Scientist: The target is an Acetobacter protein with a cro/C1-type helix-turn-helix domain. Its site spans helices and adjoining loops rich in basic side chains, and the binder is an antibody Fv.

The target sequence is: MTPDDIKTARQKAGLTQQESADMMRVHLRTWQKWEYGKREMSLGLLEMFLILSREPNVSNDHAADLERETE

The starting Fv is: VH: QVQLPESGPRLVKPSETLSLTCSVSGESISSDDNFWTWIRQHPGKGLEWIGNIHEDGNADYSPSLKTRLTISIDTSKNQFYLRLNSATAADTAVYYCARLYDLSRTGYIDYNYIDVWGQGTTVTVSS VL: DIVMTQSPLSLPVTPGEPASISCRSSQSLLLRDDINYLDWYLQKPGQSPQLLIYLVSKRFSGVPDRFSGSGSGTYFTLKISRVEAEDVGVYYCMQTRSLPLTFGQGTKVEIK

Predicted structure:
Amino acid sequence: MTPDDIKTARQKAGLTQQESADMMRVHLRTWQKWEYGKREMSLGLLEMFLILSREPNVSNDHAADLERETE
Amino acid sequence: QVQLPESGPRLVKPSETLSLTCSVSGESISSDDNFWTWIRQHPGKGLEWIGNIHEDGNADYSPSLKTRLTISIDTSKNQFYLRLNSATAADTAVYYCARLYDLSRTGYIDYNYIDVWGQGTTVTVSS
Amino acid sequence: DIVMTQSPLSLPVTPGEPASISCRSSQSLLLRDDINYLDWYLQKPGQSPQLLIYLVSKRFSGVPDRFSGSGSGTYFTLKISRVEAEDVGVYYCMQTRSLPLTFGQGTKVEIK
């Protein structure tokens, strides 16, 4: 996946970079490095973002459980 | 050593545009992936973050100021700028430019801190 | 917005005494990378602010070892083991976890 794919996913979700970083519980600078192509975002992290952005009732507890499974 | 002098008019009339320049000396504004920052301090009050700009022109703005605020950068002049439209007396403050340093250059920790501040310039918005 | 609340707001000290300043955040400053995004700044009279502590507890270059920071999550502390006359000024905590970046109200340390 490309930086453009990440930007497109965020924009389709209607989220700012800060809101996207908050949803993933990562720092804004980490999200920006993914979106600007300075760091590769794993498919697992992008999939988690897509799940969280489409299901706004999926809480931080659910995101935390998903995160532990991908570690 | 890096210095960040601020310059611009010290007196601005209400409804006019507050414009400031930060001139970066001692390093290239575009060398280290830093953010360049405006912060202000109202008389007798604490510090308020205004916004950041990266060397590529991407800017982040305080939500309370965003509708009136433009931060821009000119890497060929080694300068970045603050433009705040429709000034009111509430914009009277000392304005600082600052470097928000990217610590990730020394590792892969995504952390920024403000390690260099300008001397500050007082802008008064008054008739 | 993450609100940063400092206590006390005014701290008169006798030189040689310890001082302690607390900072609370309205949200946890801890993210998945196990980093708390909290800095401390000092603004001496008539001067611009200067960085003292970053990453909660790391002293910036040139900062004396009498300054120390600690804490996690929503509660953080700056300690000065023995206050010196040059330490007077206003101390600010600042969070860099999320935009907008926000400062505490400041703690004025002065010699009594």

Colleague: All structures and outcomes here come from computer prediction, with nothing measured. Binder residues are marked HC or LC, for heavy or light chain, and numbered sequentially along each. Unmarked residues are the target's.

Scientist: LC Tyr37, in CDR-L1, rests against His27. Would LC Y37T likely compromise the binder's hold?

Colleague: Yes, the predicted hold weakens, so the starting design remains the parent. No reliable pose emerges, but threonine may be too small to replace the ring.

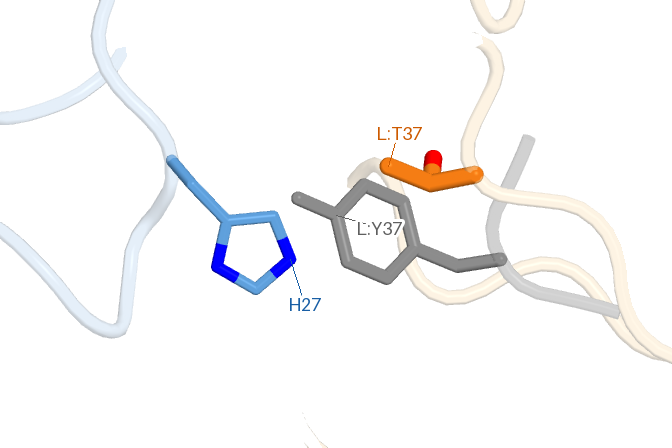
LC Y37T beside His27, with the old side chain gray, the new one orange and the target blue. Here and below, any dashes link polar atoms that lie close in one sampled model; the description keeps to bonds found in a majority of the models.

Scientist: HC Asn112, in CDR-H3, grazes His27 and Arg29. LC Arg32 lies against Arg25 and hydrogen-bonds to the backbone there and at Met24. Would HC N112V with LC R32Y hurt sticking?

Colleague: No, it should help, and this becomes the parent. HC Val112 packs against Arg29, and LC Tyr32 against Arg25. HC Asp33 loses its Lys38 salt bridge but bonds to Arg29's backbone, while HC Phe35 reaches Gln32 and HC His54 reaches Tyr36. Added packing and less charge repulsion could both contribute.

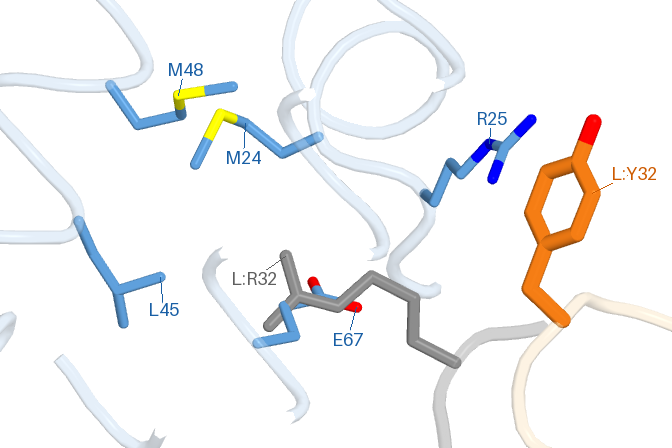
LC R32Y with Met24, Arg25, Leu45, Met48 and Glu67.

Scientist: Say whether LC Y32W, replacing that tyrosine on Arg25, raises binding.

Colleague: It doesn't; predicted binding is flat, and the tyrosine stays. Tryptophan also lies on Arg25, so either ring seems to serve.

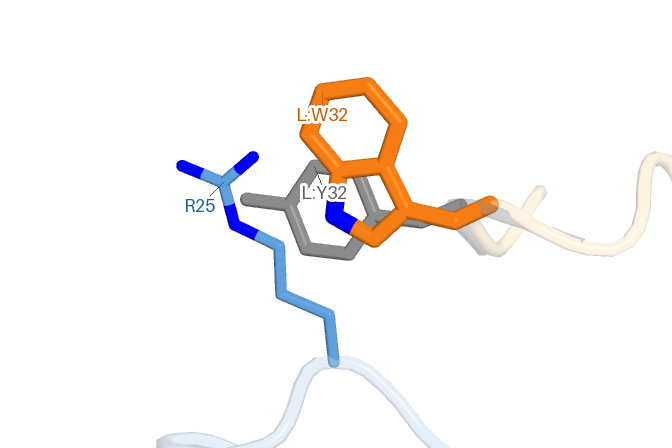
LC Y32W beside Arg25.

Scientist: HC Asp56, in CDR-H2, only brushes Tyr36. Does HC D56N strengthen the hold?

Colleague: Yes, modelled binding strengthens, making this the parent. Asparagine settles against Tyr36, probably because a neutral amide is easier than a carboxylate to shelter beside a ring.

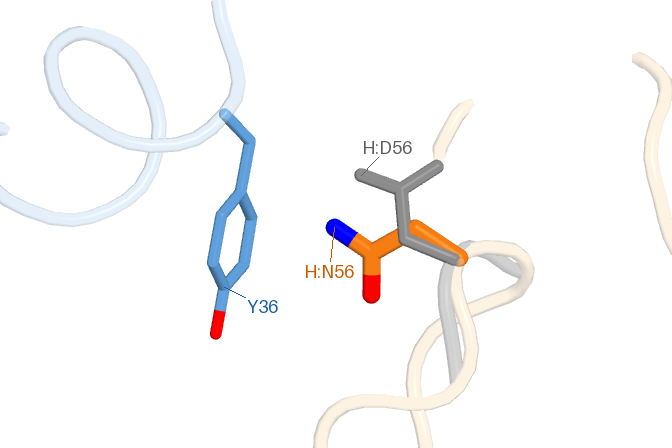
HC D56N beside Tyr36.

Scientist: In CDR-H3, HC Asp102 forms salt bridges with Arg29 and Lys33. HC Asp110 pairs with Lys33 and Arg39 and hydrogen-bonds to Thr30. Is HC D102T with HC D110P tolerated without loss of affinity?

Colleague: No, predicted affinity falls sharply, and both are dropped. The pose is too uncertain to read. Two acids facing a basic patch are gone, and proline may distort the loop, but the effects can't be separated here.

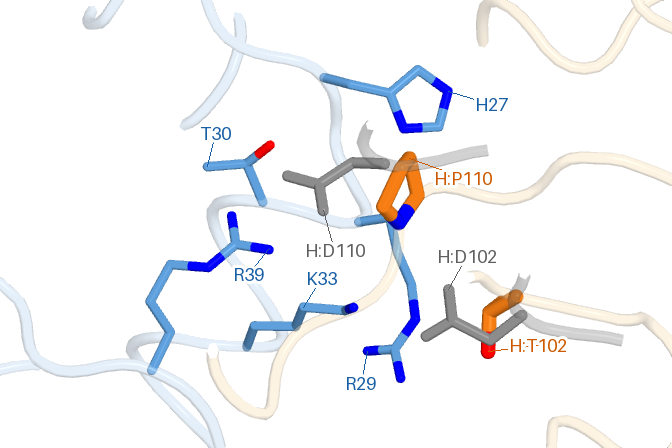
HC D110P and HC D102T laid onto the earlier pose, with His27, Arg29, Thr30, Lys33 and Arg39.

Scientist: LC Tyr32 leans on Arg25, and LC Arg97, in CDR-L3, skims His27. Does LC Y32I with LC R97G compromise recognition?

Colleague: Yes, severely in the prediction, so the parent stands. Isoleucine still meets Arg25 and glycine skims His27, which explains little. The lost ring or a looser loop could be responsible.

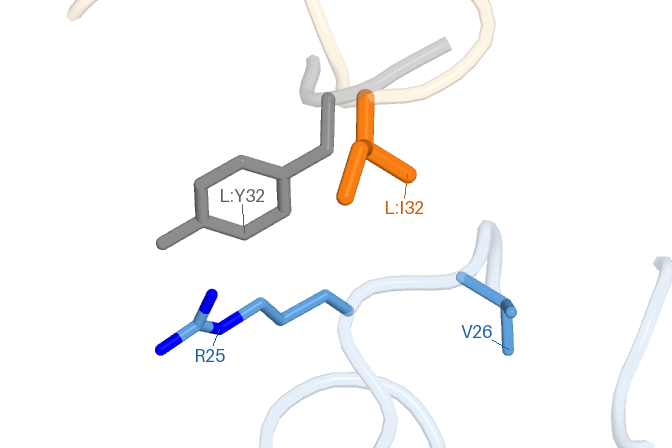
LC Y32I with Arg25 and Val26.

Scientist: Would LC Y32R alone, returning arginine to that spot on Arg25, likely compromise the hold?

Colleague: Yes, the hold is expected to weaken, and tyrosine stays. Arginine packs there but brings like charges together, which apparently outweighs a new hydrogen bond from HC Asn58 to Tyr36.

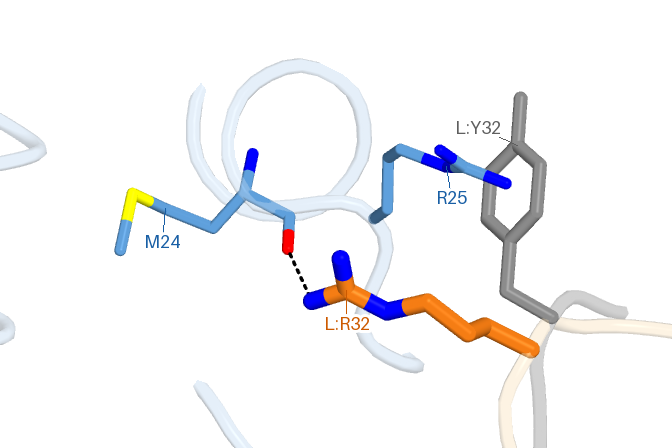
LC Y32R with Met24 and Arg25.

Scientist: HC Tyr108, in CDR-H3, has no lasting contact with the target. Would HC Y108L hurt sticking?

Colleague: No, likely no real effect, and it isn't kept. Leucine finds no stable partner either, so little seems to depend on this side chain.

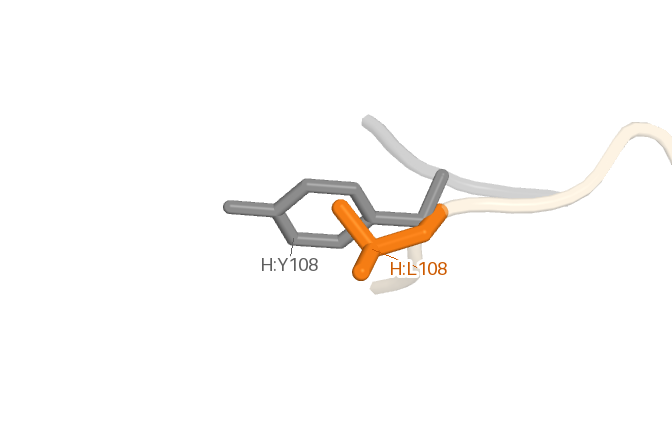
HC Y108L, with no target residue near enough to draw.

Scientist: Say whether LC Y37L, replacing the ring on His27, raises binding.

Colleague: It doesn't; it lowers predicted binding greatly and is discarded. Leucine still touches His27, but LC Tyr32 leaves Arg25. HC Asp110 gains packing on Arg29, and LC Arg97 a salt bridge to Asp22, without compensating. With threonine also unfavorable, His27 seems to prefer a flat aromatic partner.

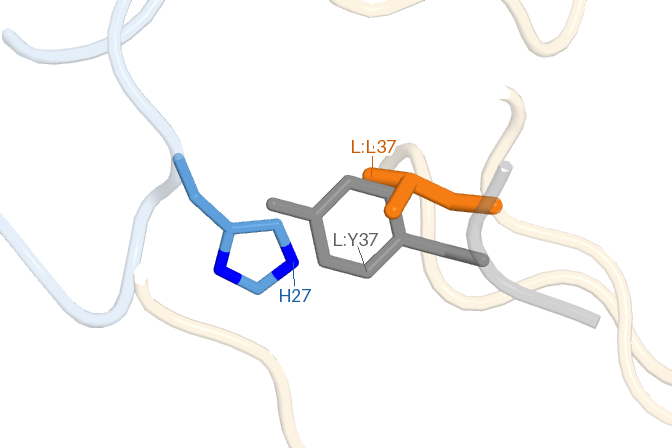
LC Y37L beside His27.

Scientist: HC His54, in CDR-H2, sits against Tyr36, and LC Tyr32 against Arg25. Does HC H54F with LC Y32R strengthen the hold?

Colleague: No, computed binding stays roughly level, and the parent is unchanged. Phenylalanine covers both Gln32 and Tyr36, the arginine again crowds Arg25's charge, and HC Asp33 loses contacts with Arg29 and Lys38. Since LC Y32R alone is unfavorable, the broader packing may offset it.

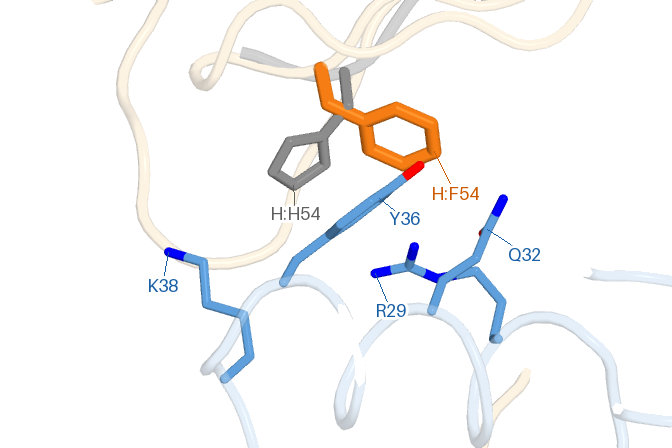
HC H54F with Arg29, Gln32, Tyr36 and Lys38.

Scientist: LC Thr96, in CDR-L3, hydrogen-bonds to His27 through its backbone. Is LC T96V tolerated?

Colleague: Yes, with predicted affinity about unchanged, so threonine stays. Valine keeps that bond, and LC Arg97 adds its own backbone bond to His27. The hydroxyl appears dispensable.

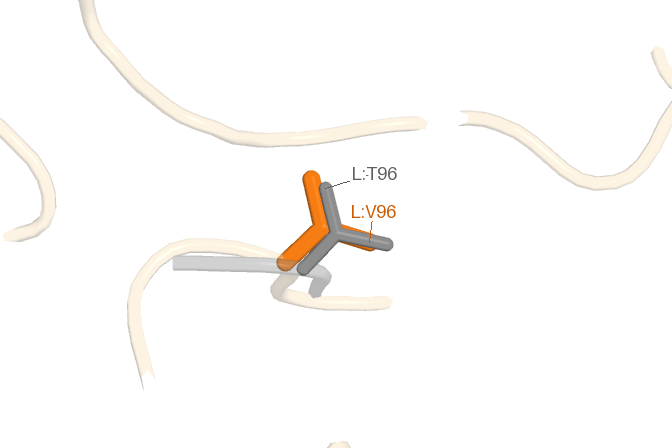
LC T96V, with no target residue near enough to draw.

Scientist: HC Asp110 nestles against Thr30 and Lys33, with a hydrogen bond to the first and salt bridges to Lys33 and Arg39. Does HC D110Y compromise recognition?

Colleague: Yes, modelled recognition suffers heavily, and aspartate stays. Tyrosine packs against Arg39 and hydrogen-bonds to it, but loses Thr30 and Lys33. A bulky neutral ring probably can't replace a compact acid between two positive charges.

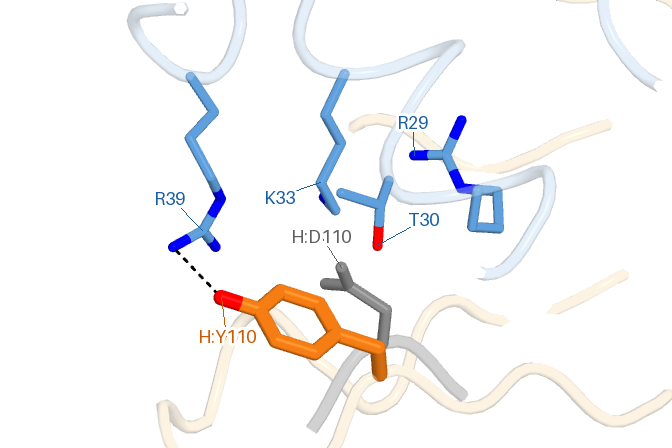
HC D110Y with Arg29, Thr30, Lys33 and Arg39.

Scientist: LC Leu31 contacts His27, and LC Ser98 just reaches Gln18. Would LC L31W with LC S98Y likely compromise the hold?

Colleague: Yes, the predicted hold loosens, and neither is kept. Tryptophan spreads over Asp22, Arg25 and Val26, bonding to Val26's backbone. Tyrosine lies against Gln18 and Asp22 and hydrogen-bonds to Asp22. Those gains don't explain the decline, though losing the leucine's contact with His27 might.

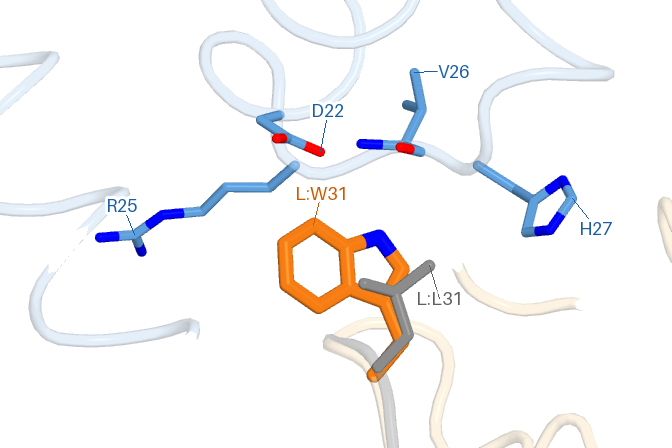
LC L31W with Asp22, Arg25, Val26 and His27, the old binder laid onto the new pose.

Scientist: LC Arg97 makes only glancing contact with His27. Would LC R97Y hurt sticking?

Colleague: No, little change is expected, so the parent remains. Tyrosine is just as peripheral, while LC Leu31 picks up Val26. The positive charge seems unnecessary here.

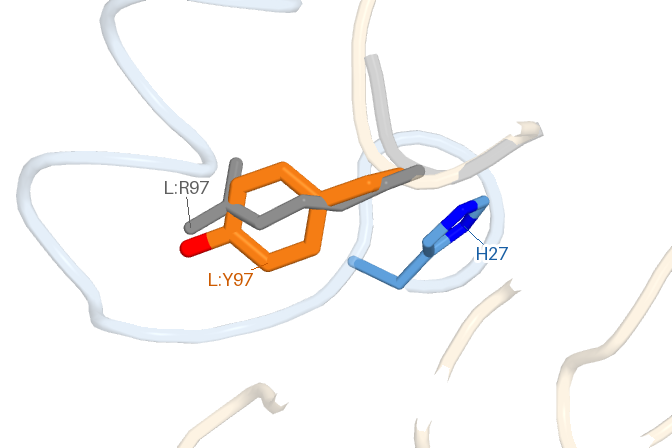
LC R97Y beside His27.

Scientist: HC Arg105, in CDR-H3, has no consistent partner on the target, and LC Tyr37 lies on His27. Say whether HC R105E with LC Y37R raises binding.

Colleague: It doesn't; predicted binding drops, and both are set aside. Glutamate finds no partner, while arginine still meets His27. Losing the ring would fit the other swaps there, but this design doesn't isolate it.

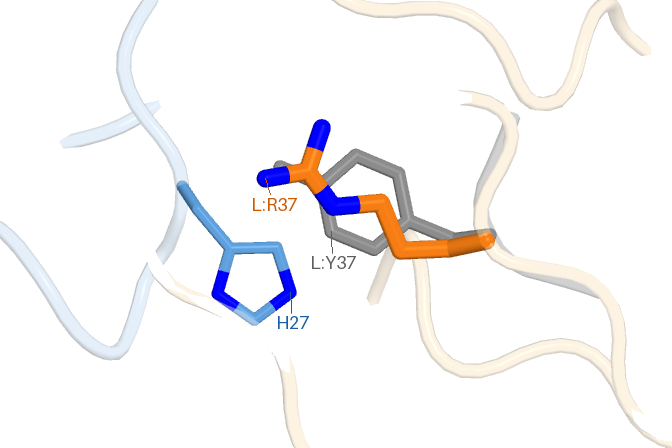
LC Y37R beside His27, the old binder laid onto the new pose.

Scientist: HC Asp102 bridges to Arg29 and Lys33, and LC Tyr37 rests on His27. Does HC D102T with LC Y37F strengthen the hold?

Colleague: Yes, computed binding strengthens, and this becomes the parent. Threonine packs against Arg29 and hydrogen-bonds to it, while phenylalanine keeps a ring on His27. HC Tyr108 gains a backbone bond to Thr30, HC Asp110 meets Arg29 and LC Leu31 meets Val26, though LC Tyr32 leaves Arg25. Neither swap can take sole credit, but the tolerated threonine suggests proline was the main problem in the earlier pair.

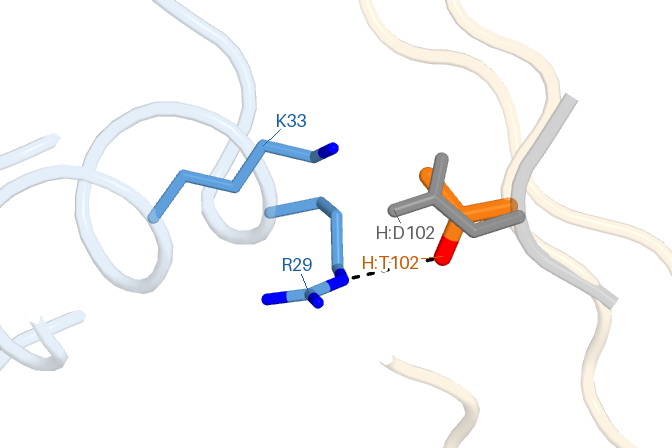
HC D102T with Arg29 and Lys33, the old binder laid onto the new pose.

Scientist: Which design is best overall?

Colleague: That one, carrying HC D56N, D102T and N112V with LC R32Y and Y37F. It is predicted to bind far better than the start, with a confidently modelled interface.

Its sequence is: VH: QVQLPESGPRLVKPSETLSLTCSVSGESISSDDNFWTWIRQHPGKGLEWIGNIHENGNADYSPSLKTRLTISIDTSKNQFYLRLNSATAADTAVYYCARLYTLSRTGYIDYVYIDVWGQGTTVTVSS VL: DIVMTQSPLSLPVTPGEPASISCRSSQSLLLYDDINFLDWYLQKPGQSPQLLIYLVSKRFSGVPDRFSGSGSGTYFTLKISRVEAEDVGVYYCMQTRSLPLTFGQGTKVEIK

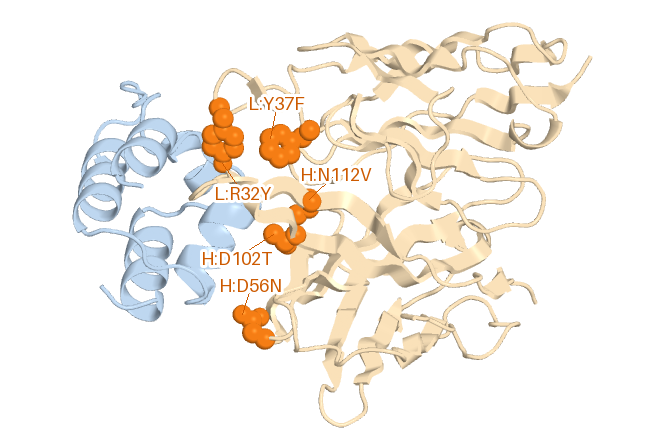
The whole final complex, with the target pale blue, the binder pale orange and the changed side chains as orange spheres.

Scientist: What does this target want from a binder?

Colleague: The predictions favor a compact acid at HC 110, facing Thr30, Lys33 and Arg39. Arg29 pairs with HC Asp33 and is surrounded by HC Phe35, Thr102 and Val112, so its partners needn't all be charged. Tyr36 suits neutral neighbors, notably asparagine at HC 56.

Along the loop from Arg25 to His27, they favor aromatic rings at LC 37 and LC 32, with leucine retained at LC 31. They disfavor threonine or leucine at LC 37, an uncompensated positive charge at LC 32, and tyrosine or probably proline at HC 110. Enlarging LC 31 and LC 98 together is also disfavored, despite the extra contacts.